Engineer: An aspartate in one of the target's loops touches both chains of this antibody Fv. The target is a TUG ubiquitin-like domain-containing protein from Onchocercidae.

Target: MNSVTVICPNSRRCVVKVTPSTQLRKILEEACLKQGFDISTHHLKHQNHTLDLALPFRLTGLPNNATVEMVQSTNVVGGVPVQIHIALQVCL

Starting Fv: VH: EVKLQQSGAELVKPGASVKLSCTASGFTLTDPYLHWVKQRPGQGLEWIGRIDPGNGQTKYDPKFQGKATITVDMYSNIAYLRLTSLTSEDTAVYYCGRPDSDTRSILWGAGTTVTVSS VL: DIELTQSPSSVPVTLGESVSISCRSSTSPYNPYYLTVAYWFLQRPGQSPQLLIYYDTNRASGVSDRFSGSGSGTDFTLRISRVEAGDFGVYYCLQQYGGLATFGSGTKLEIK

What surrounds that aspartate?

Analyst: It is Asp38, numbering sequentially along each chain, and it meets heavy Tyr33, heavy Arg50 and light Gln96. The site continues through Ile39 and Ser40 and includes a helical face bearing Arg25, Glu29, Glu30 and Leu33. Every structure and binding outcome here is computed, not measured.

Engineer: What does light Tyr34Ile/Leu35Asn do?

Analyst: Predicted binding is reduced. In CDR-L1, Ile34 only grazes the target, where tyrosine rested on Ser73 and Pro81. Asn35 hydrogen-bonds to the target's backbone but gives up leucine's packing against Arg25, Ile39 and Leu53. Polar bonds may be poor compensation on this largely nonpolar patch.

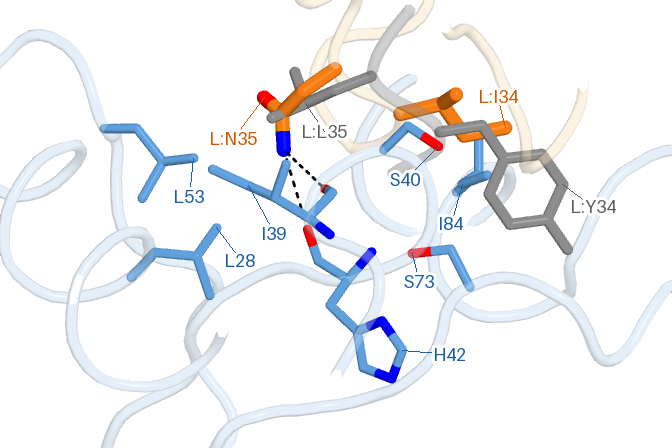
Light Tyr34Ile/Leu35Asn near target Ile39, Leu53 and Ser73, with old side chains gray, new ones orange and target residues blue. Only one of the repeated predictions is pictured each time, with dashes for its possible hydrogen bonds; the discussion ignores those that don't recur across predictions.

Engineer: And heavy Tyr33Leu/Ser101Leu with light Leu35Gln/Leu100Asn?

Analyst: The calculation strongly disfavors it and gives no reliable pose. The replaced residues include partners of target Asp38, Leu33 and Ile39, so no single substitution can be blamed.

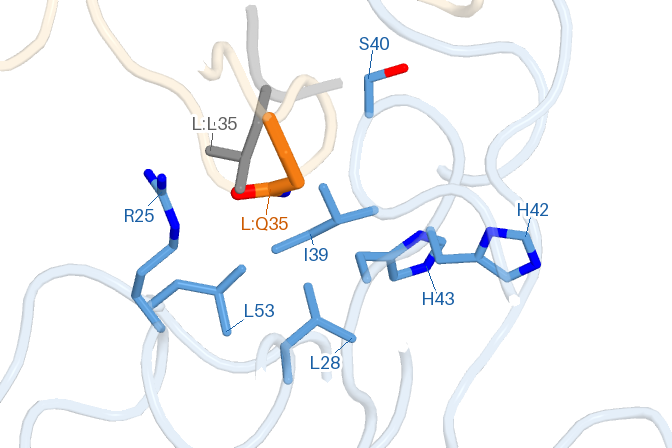
Light Leu35Gln near target Arg25, Ile39 and Leu53.

Engineer: How does light Asn58Asp/Gly99Ala fare?

Analyst: It is predicted to bind much worse, and its placement is uncertain. Asn58 lay near target Glu29, which could repel an aspartate. Gly99, in CDR-L3, bonded through its backbone to target Ser40, where a methyl group might not fit.

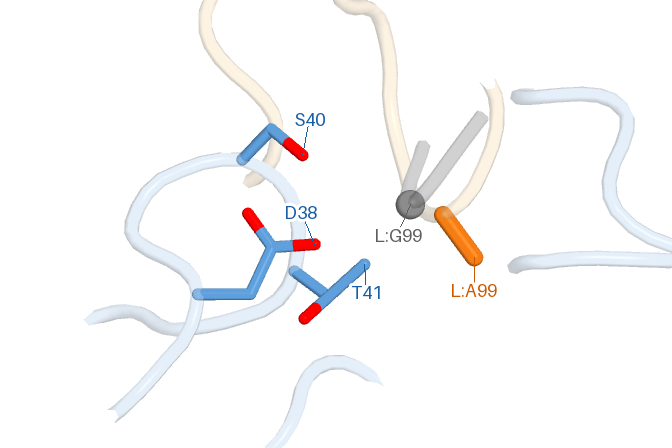
Light Gly99Ala, laid onto the earlier pose, beside target Asp38, Ser40 and Thr41.

Engineer: What about light Pro32Met/Gly99His?

Analyst: The modelled interface deteriorates sharply. Met32 reaches target Asp52 and His99 leans on Thr41, but position 99 loses its bond to Ser40, as heavy Ser101 does to target Leu33. The new packing apparently cannot cover those losses.

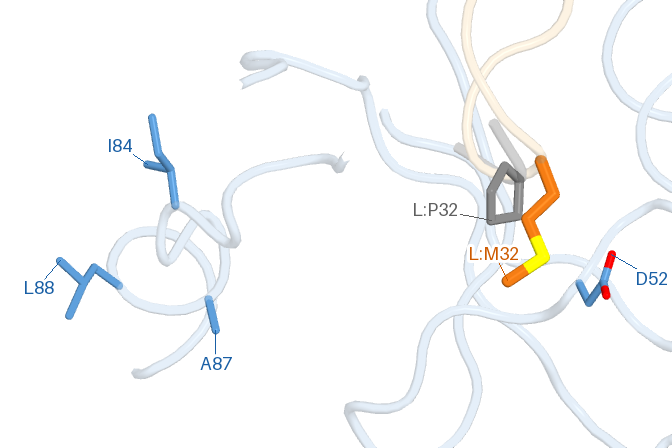
Light Pro32Met near target Asp52 and Ile84.

Engineer: And light Tyr30Phe/Gly99His?

Analyst: The predicted effect is negative. Phe30 loses tyrosine's faint touch on target Ala54, and the pose shifts. His99 again exchanges the Ser40 bond for Thr41 packing. That recurring loss suggests glycine suits this turn, though it is never replaced alone in these steps.

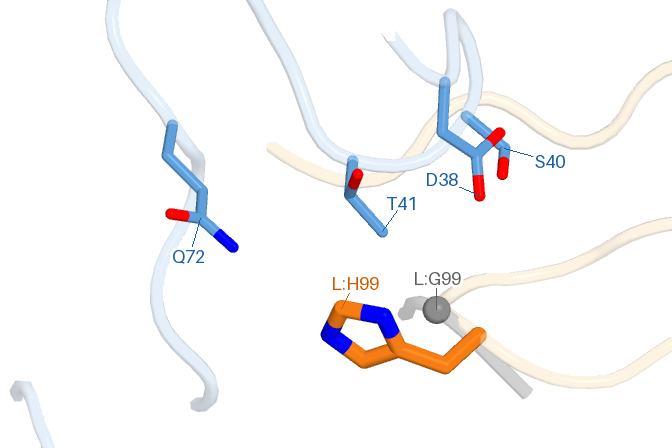
Light Gly99His beside target Ser40 and Thr41.

Engineer: What happens with heavy Tyr33Phe?

Analyst: Predicted binding is improved, making this the current lead. The CDR-H1 ring packs against target Asp38 with or without its hydroxyl, and the pose shifts. The hydroxyl seems dispensable, but the contacts don't explain the gain.

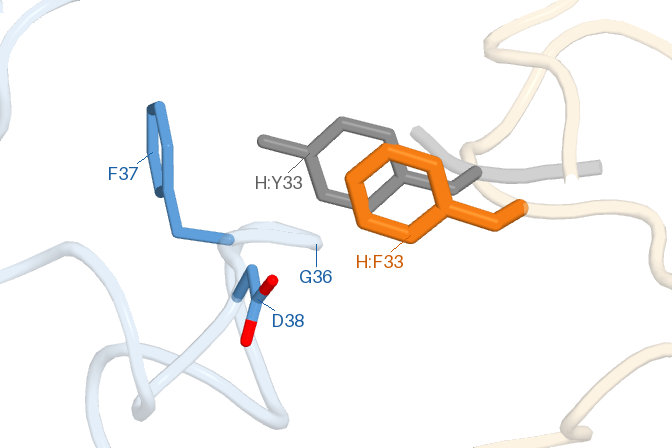
Heavy Tyr33Phe beside target Gly36, Phe37 and Asp38.

Engineer: On that lead, what does light Pro32Thr do?

Analyst: Predicted binding is essentially unchanged. The pose moves, but neither residue keeps a consistent hold on the target, so the lead retains proline.

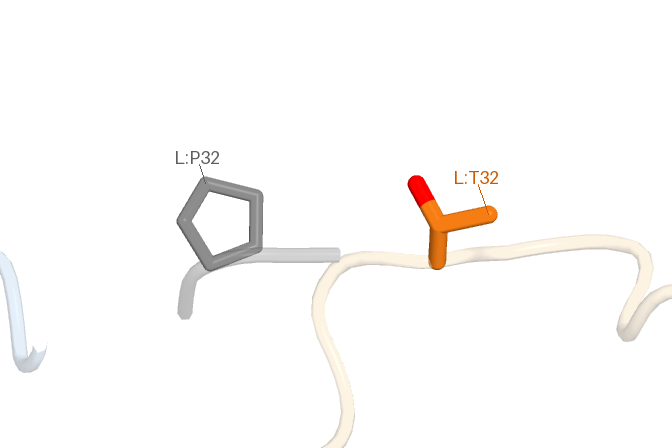
Light Pro32Thr, with the old binder laid onto the new pose and no target residue close enough to draw.

Engineer: How about light Leu35Ile?

Analyst: It is predicted to bind worse. Both isomers touch target Arg25, Ile39 and Leu53, so the contacts offer no explanation. Isoleucine branches nearer the backbone and may fit the patch less comfortably.

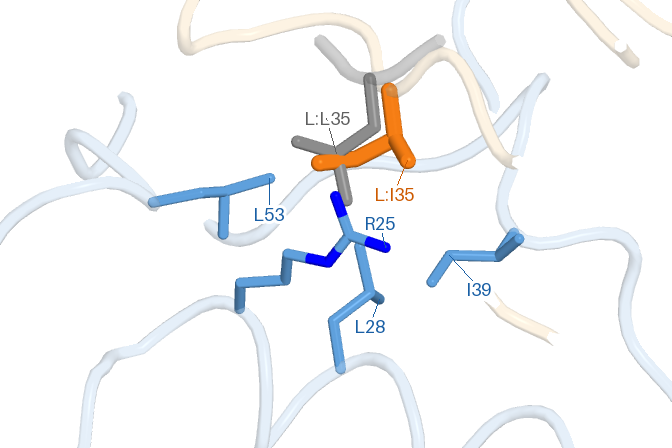
Light Leu35Ile among target Arg25, Leu28, Ile39 and Leu53.

Engineer: And light Gln96His?

Analyst: The calculation disfavors it. This CDR-L3 histidine keeps glutamine's hydrogen bond to target Asp38 and adds one to Ser40. However, heavy Arg50 stops packing on Asp38, and heavy Pro32 leaves target Gly36. The rigid ring may disturb the heavy chain's fit nearby.

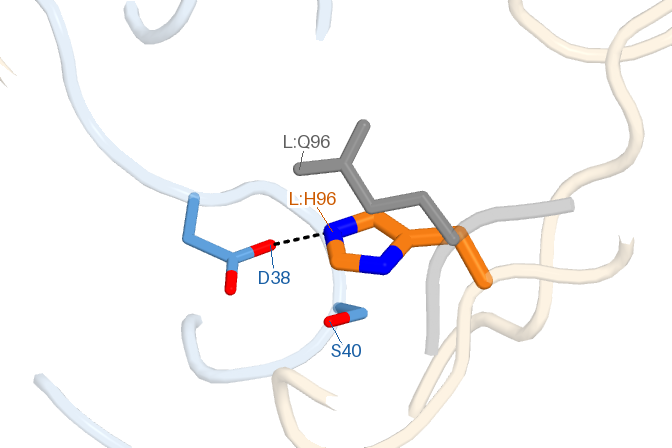
Light Gln96His beside target Asp38 and Ser40.

Engineer: What comes of light Pro32Leu/Thr57Asn/Tyr97Phe/Gly99Asp?

Analyst: Predicted binding is greatly reduced, with no dependable pose. Of the original residues, only Gly99 had a firm contact, its bond to target Ser40. An aspartate there could crowd the turn or repel target Asp38, but the other substitutions may contribute.

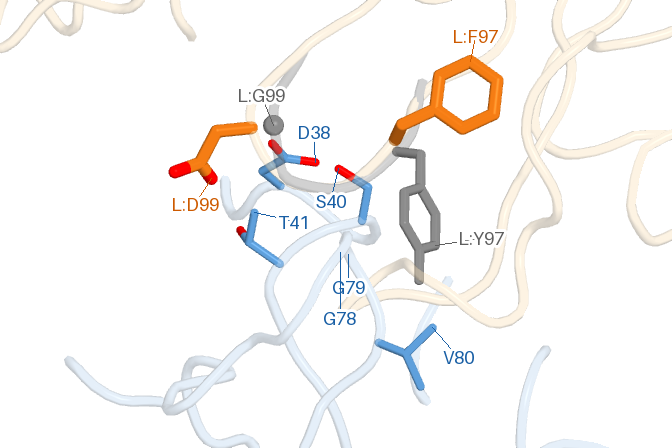
Light Gly99Asp/Tyr97Phe, laid onto the earlier pose, near target Asp38, Ser40 and Thr41.

Engineer: What does light Tyr55Leu do?

Analyst: The predicted effect is strongly negative. In CDR-L2, leucine keeps the backbone bond to target Arg25 and the packing on Glu29 and Leu33, but no longer reaches Ile39. Tyrosine's longer, flat side chain probably matters because it spans both helix and loop.

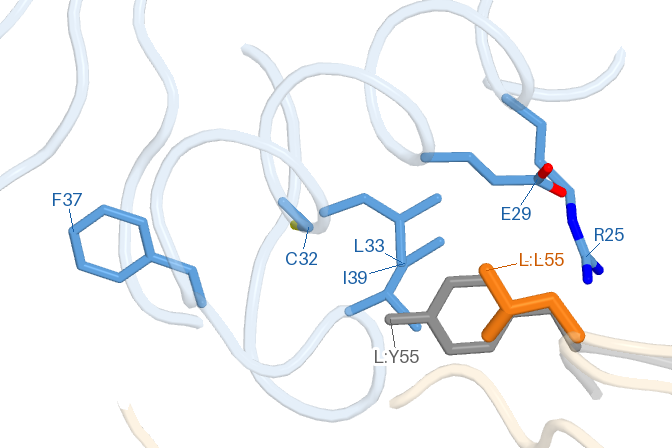
Light Tyr55Leu near target Glu29, Leu33 and Ile39.

Engineer: And heavy Thr103Arg with light Pro32Thr?

Analyst: The modelled interface improves, and this becomes the current lead. Neither position had a steady contact before. In a shifted pose, Arg103 in CDR-H3 packs on target Leu33 and Gly36 and hydrogen-bonds to the backbone of Leu33 and Lys34, while heavy Ser101 loses its bond. Exposed carbonyls at a helix end generally suit arginine.

Light Thr32 now bonds to target Asp52, pairs backbones with Leu53 and packs on Ala54. Since it made no predicted difference alone, the gain seems to need the arginine, perhaps in cooperation.

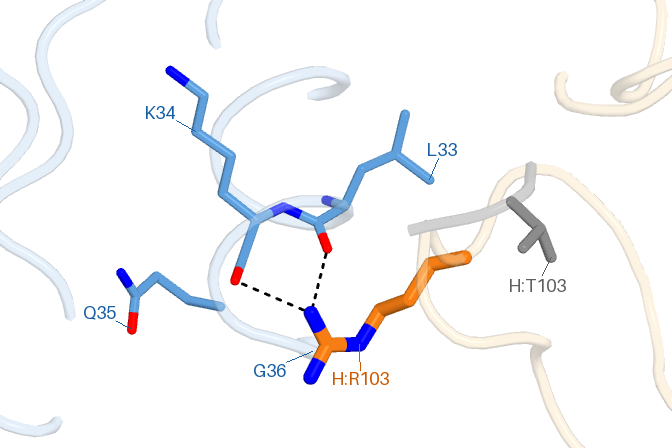
Heavy Thr103Arg, with the old binder laid onto the new pose, beside target Leu33, Lys34 and Gly36.

Engineer: How does light Tyr33Glu/Tyr54Gln/Tyr55Gly/Gly98Arg do?

Analyst: It is heavily disfavored by the calculation, which finds no trustworthy pose. The step removes rings covering target Thr50 to Asp52, Leu33 and Ile39, and replaces a glycine bonded to Ser40. Losing Tyr55 is a plausible cause, given the leucine result, but it isn't isolated here.

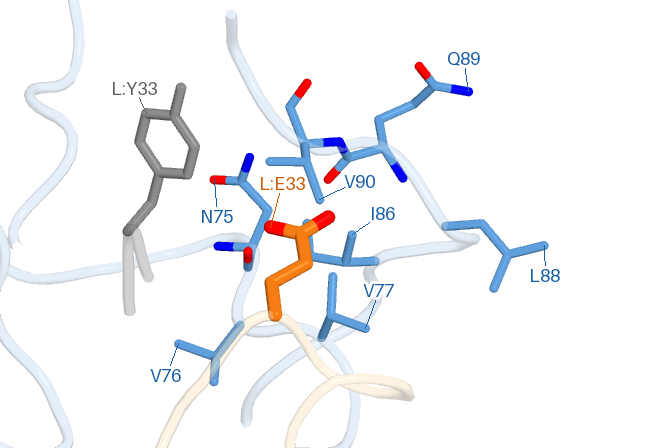
Light Tyr33Glu, laid onto the earlier pose, near target Val76, Val77 and Leu88.

Engineer: What about heavy Arg103Ser/Arg104Tyr?

Analyst: Predicted binding is reduced. Ser103 loses arginine's hold on the helix end, and Tyr104 merely brushes target Leu33 in place of a salt bridge to Glu30. Light Tyr54 also leaves Leu33. Long, positive side chains appear to suit this region, though their separate contributions are unclear.

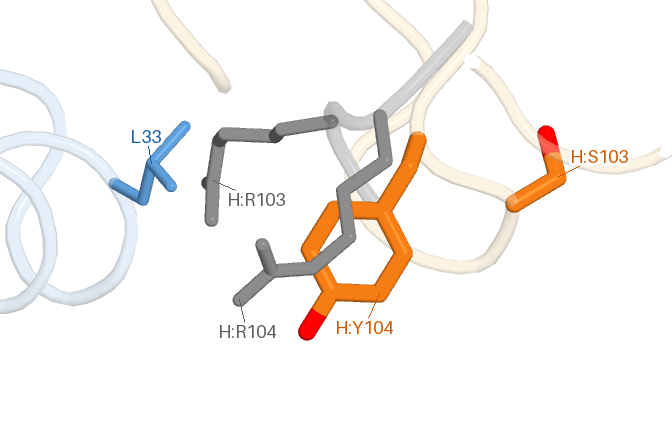
Heavy Arg103Ser/Arg104Tyr, with the old binder laid onto the new pose, near target Leu33.

Engineer: And heavy Pro32Ser/Lys59Ala with light Tyr34His/Tyr97Met?

Analyst: It is predicted to bind better and becomes the current lead. Heavy Ala59 packs on target Val77, where lysine had no steady contact, and light Gly98 and Leu100 also engage that valine. Light His34 still rests on target His43 and now hydrogen-bonds to Ser73. Meanwhile, heavy Ser32 gives up target Gly36, and light Met97 gives up Gly79. The smaller alanine may let the Val77 loop settle closer, but the credit belongs to the whole set.

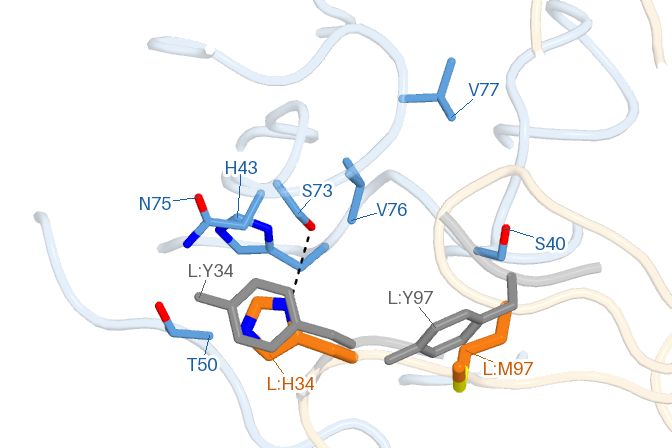
Light Tyr34His/Tyr97Met near target His43, Ser73 and Val77.

Engineer: What does heavy Arg50His with light Tyr33Ile do?

Analyst: The modelled interface deteriorates badly. His50 in CDR-H2, shorter and mostly neutral, loses the salt bridge to target Asp38. Ile33 loses tyrosine's packing along target Thr50, Leu51 and Asp52. The pose shifts, taking away light Thr32's bonds and heavy Ala59's packing. Either substitution could be responsible.

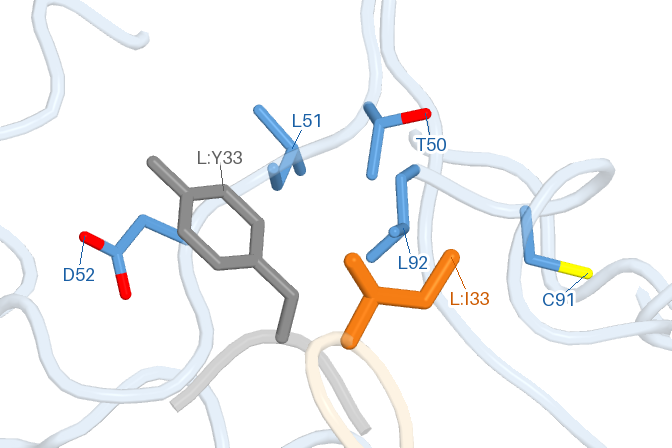
Light Tyr33Ile near target Thr50, Leu51 and Asp52.

Engineer: Which design is best overall?

Analyst: The one carrying heavy Pro32Ser/Tyr33Phe/Lys59Ala/Thr103Arg and light Pro32Thr/Tyr34His/Tyr97Met. It is predicted to bind far better than the start, with a confidently modelled interface.

Final Fv: VH: EVKLQQSGAELVKPGASVKLSCTASGFTLTDSFLHWVKQRPGQGLEWIGRIDPGNGQTAYDPKFQGKATITVDMYSNIAYLRLTSLTSEDTAVYYCGRPDSDRRSILWGAGTTVTVSS VL: DIELTQSPSSVPVTLGESVSISCRSSTSPYNTYHLTVAYWFLQRPGQSPQLLIYYDTNRASGVSDRFSGSGSGTDFTLRISRVEAGDFGVYYCLQQMGGLATFGSGTKLEIK

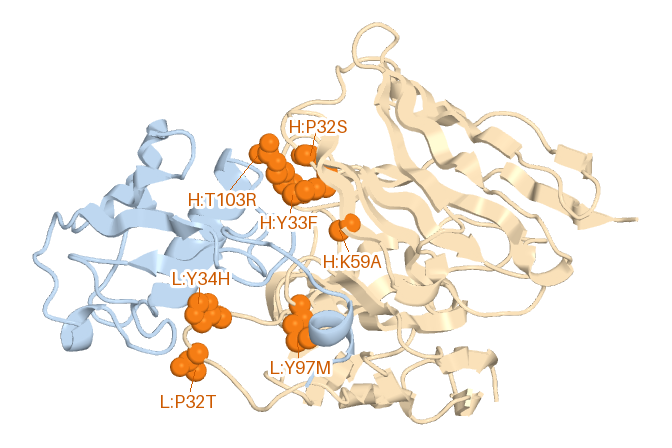
The final complex, with the target pale blue, the binder pale orange and side chains that differ from the start as orange spheres.

Engineer: So what does this target want from a binder?

Analyst: Around target Asp38, the predictions favor heavy Phe33, positively charged heavy Arg50 and flexible, polar light Gln96. At Ile39 and the helix face, they favor light Leu35 and the aromatic reach of light Tyr55. Heavy Arg103 and Arg104 suit the helix's backbone and Glu30, while light Gly98 and Gly99 offer backbone bonds to Ser40.

With evidence only from combined substitutions, they also favor polar light Thr32 and aromatic light Tyr33 by target Asp52, light His34 at Ser73, and small heavy Ala59 at Val77.

They argue against replacing light Tyr55 with something shorter, putting isoleucine at light 35 or histidine at light 96, and, less certainly, adding a side chain at light 99 or removing the interface arginines. An extra hydrogen bond does not guarantee better predicted binding when existing packing is lost.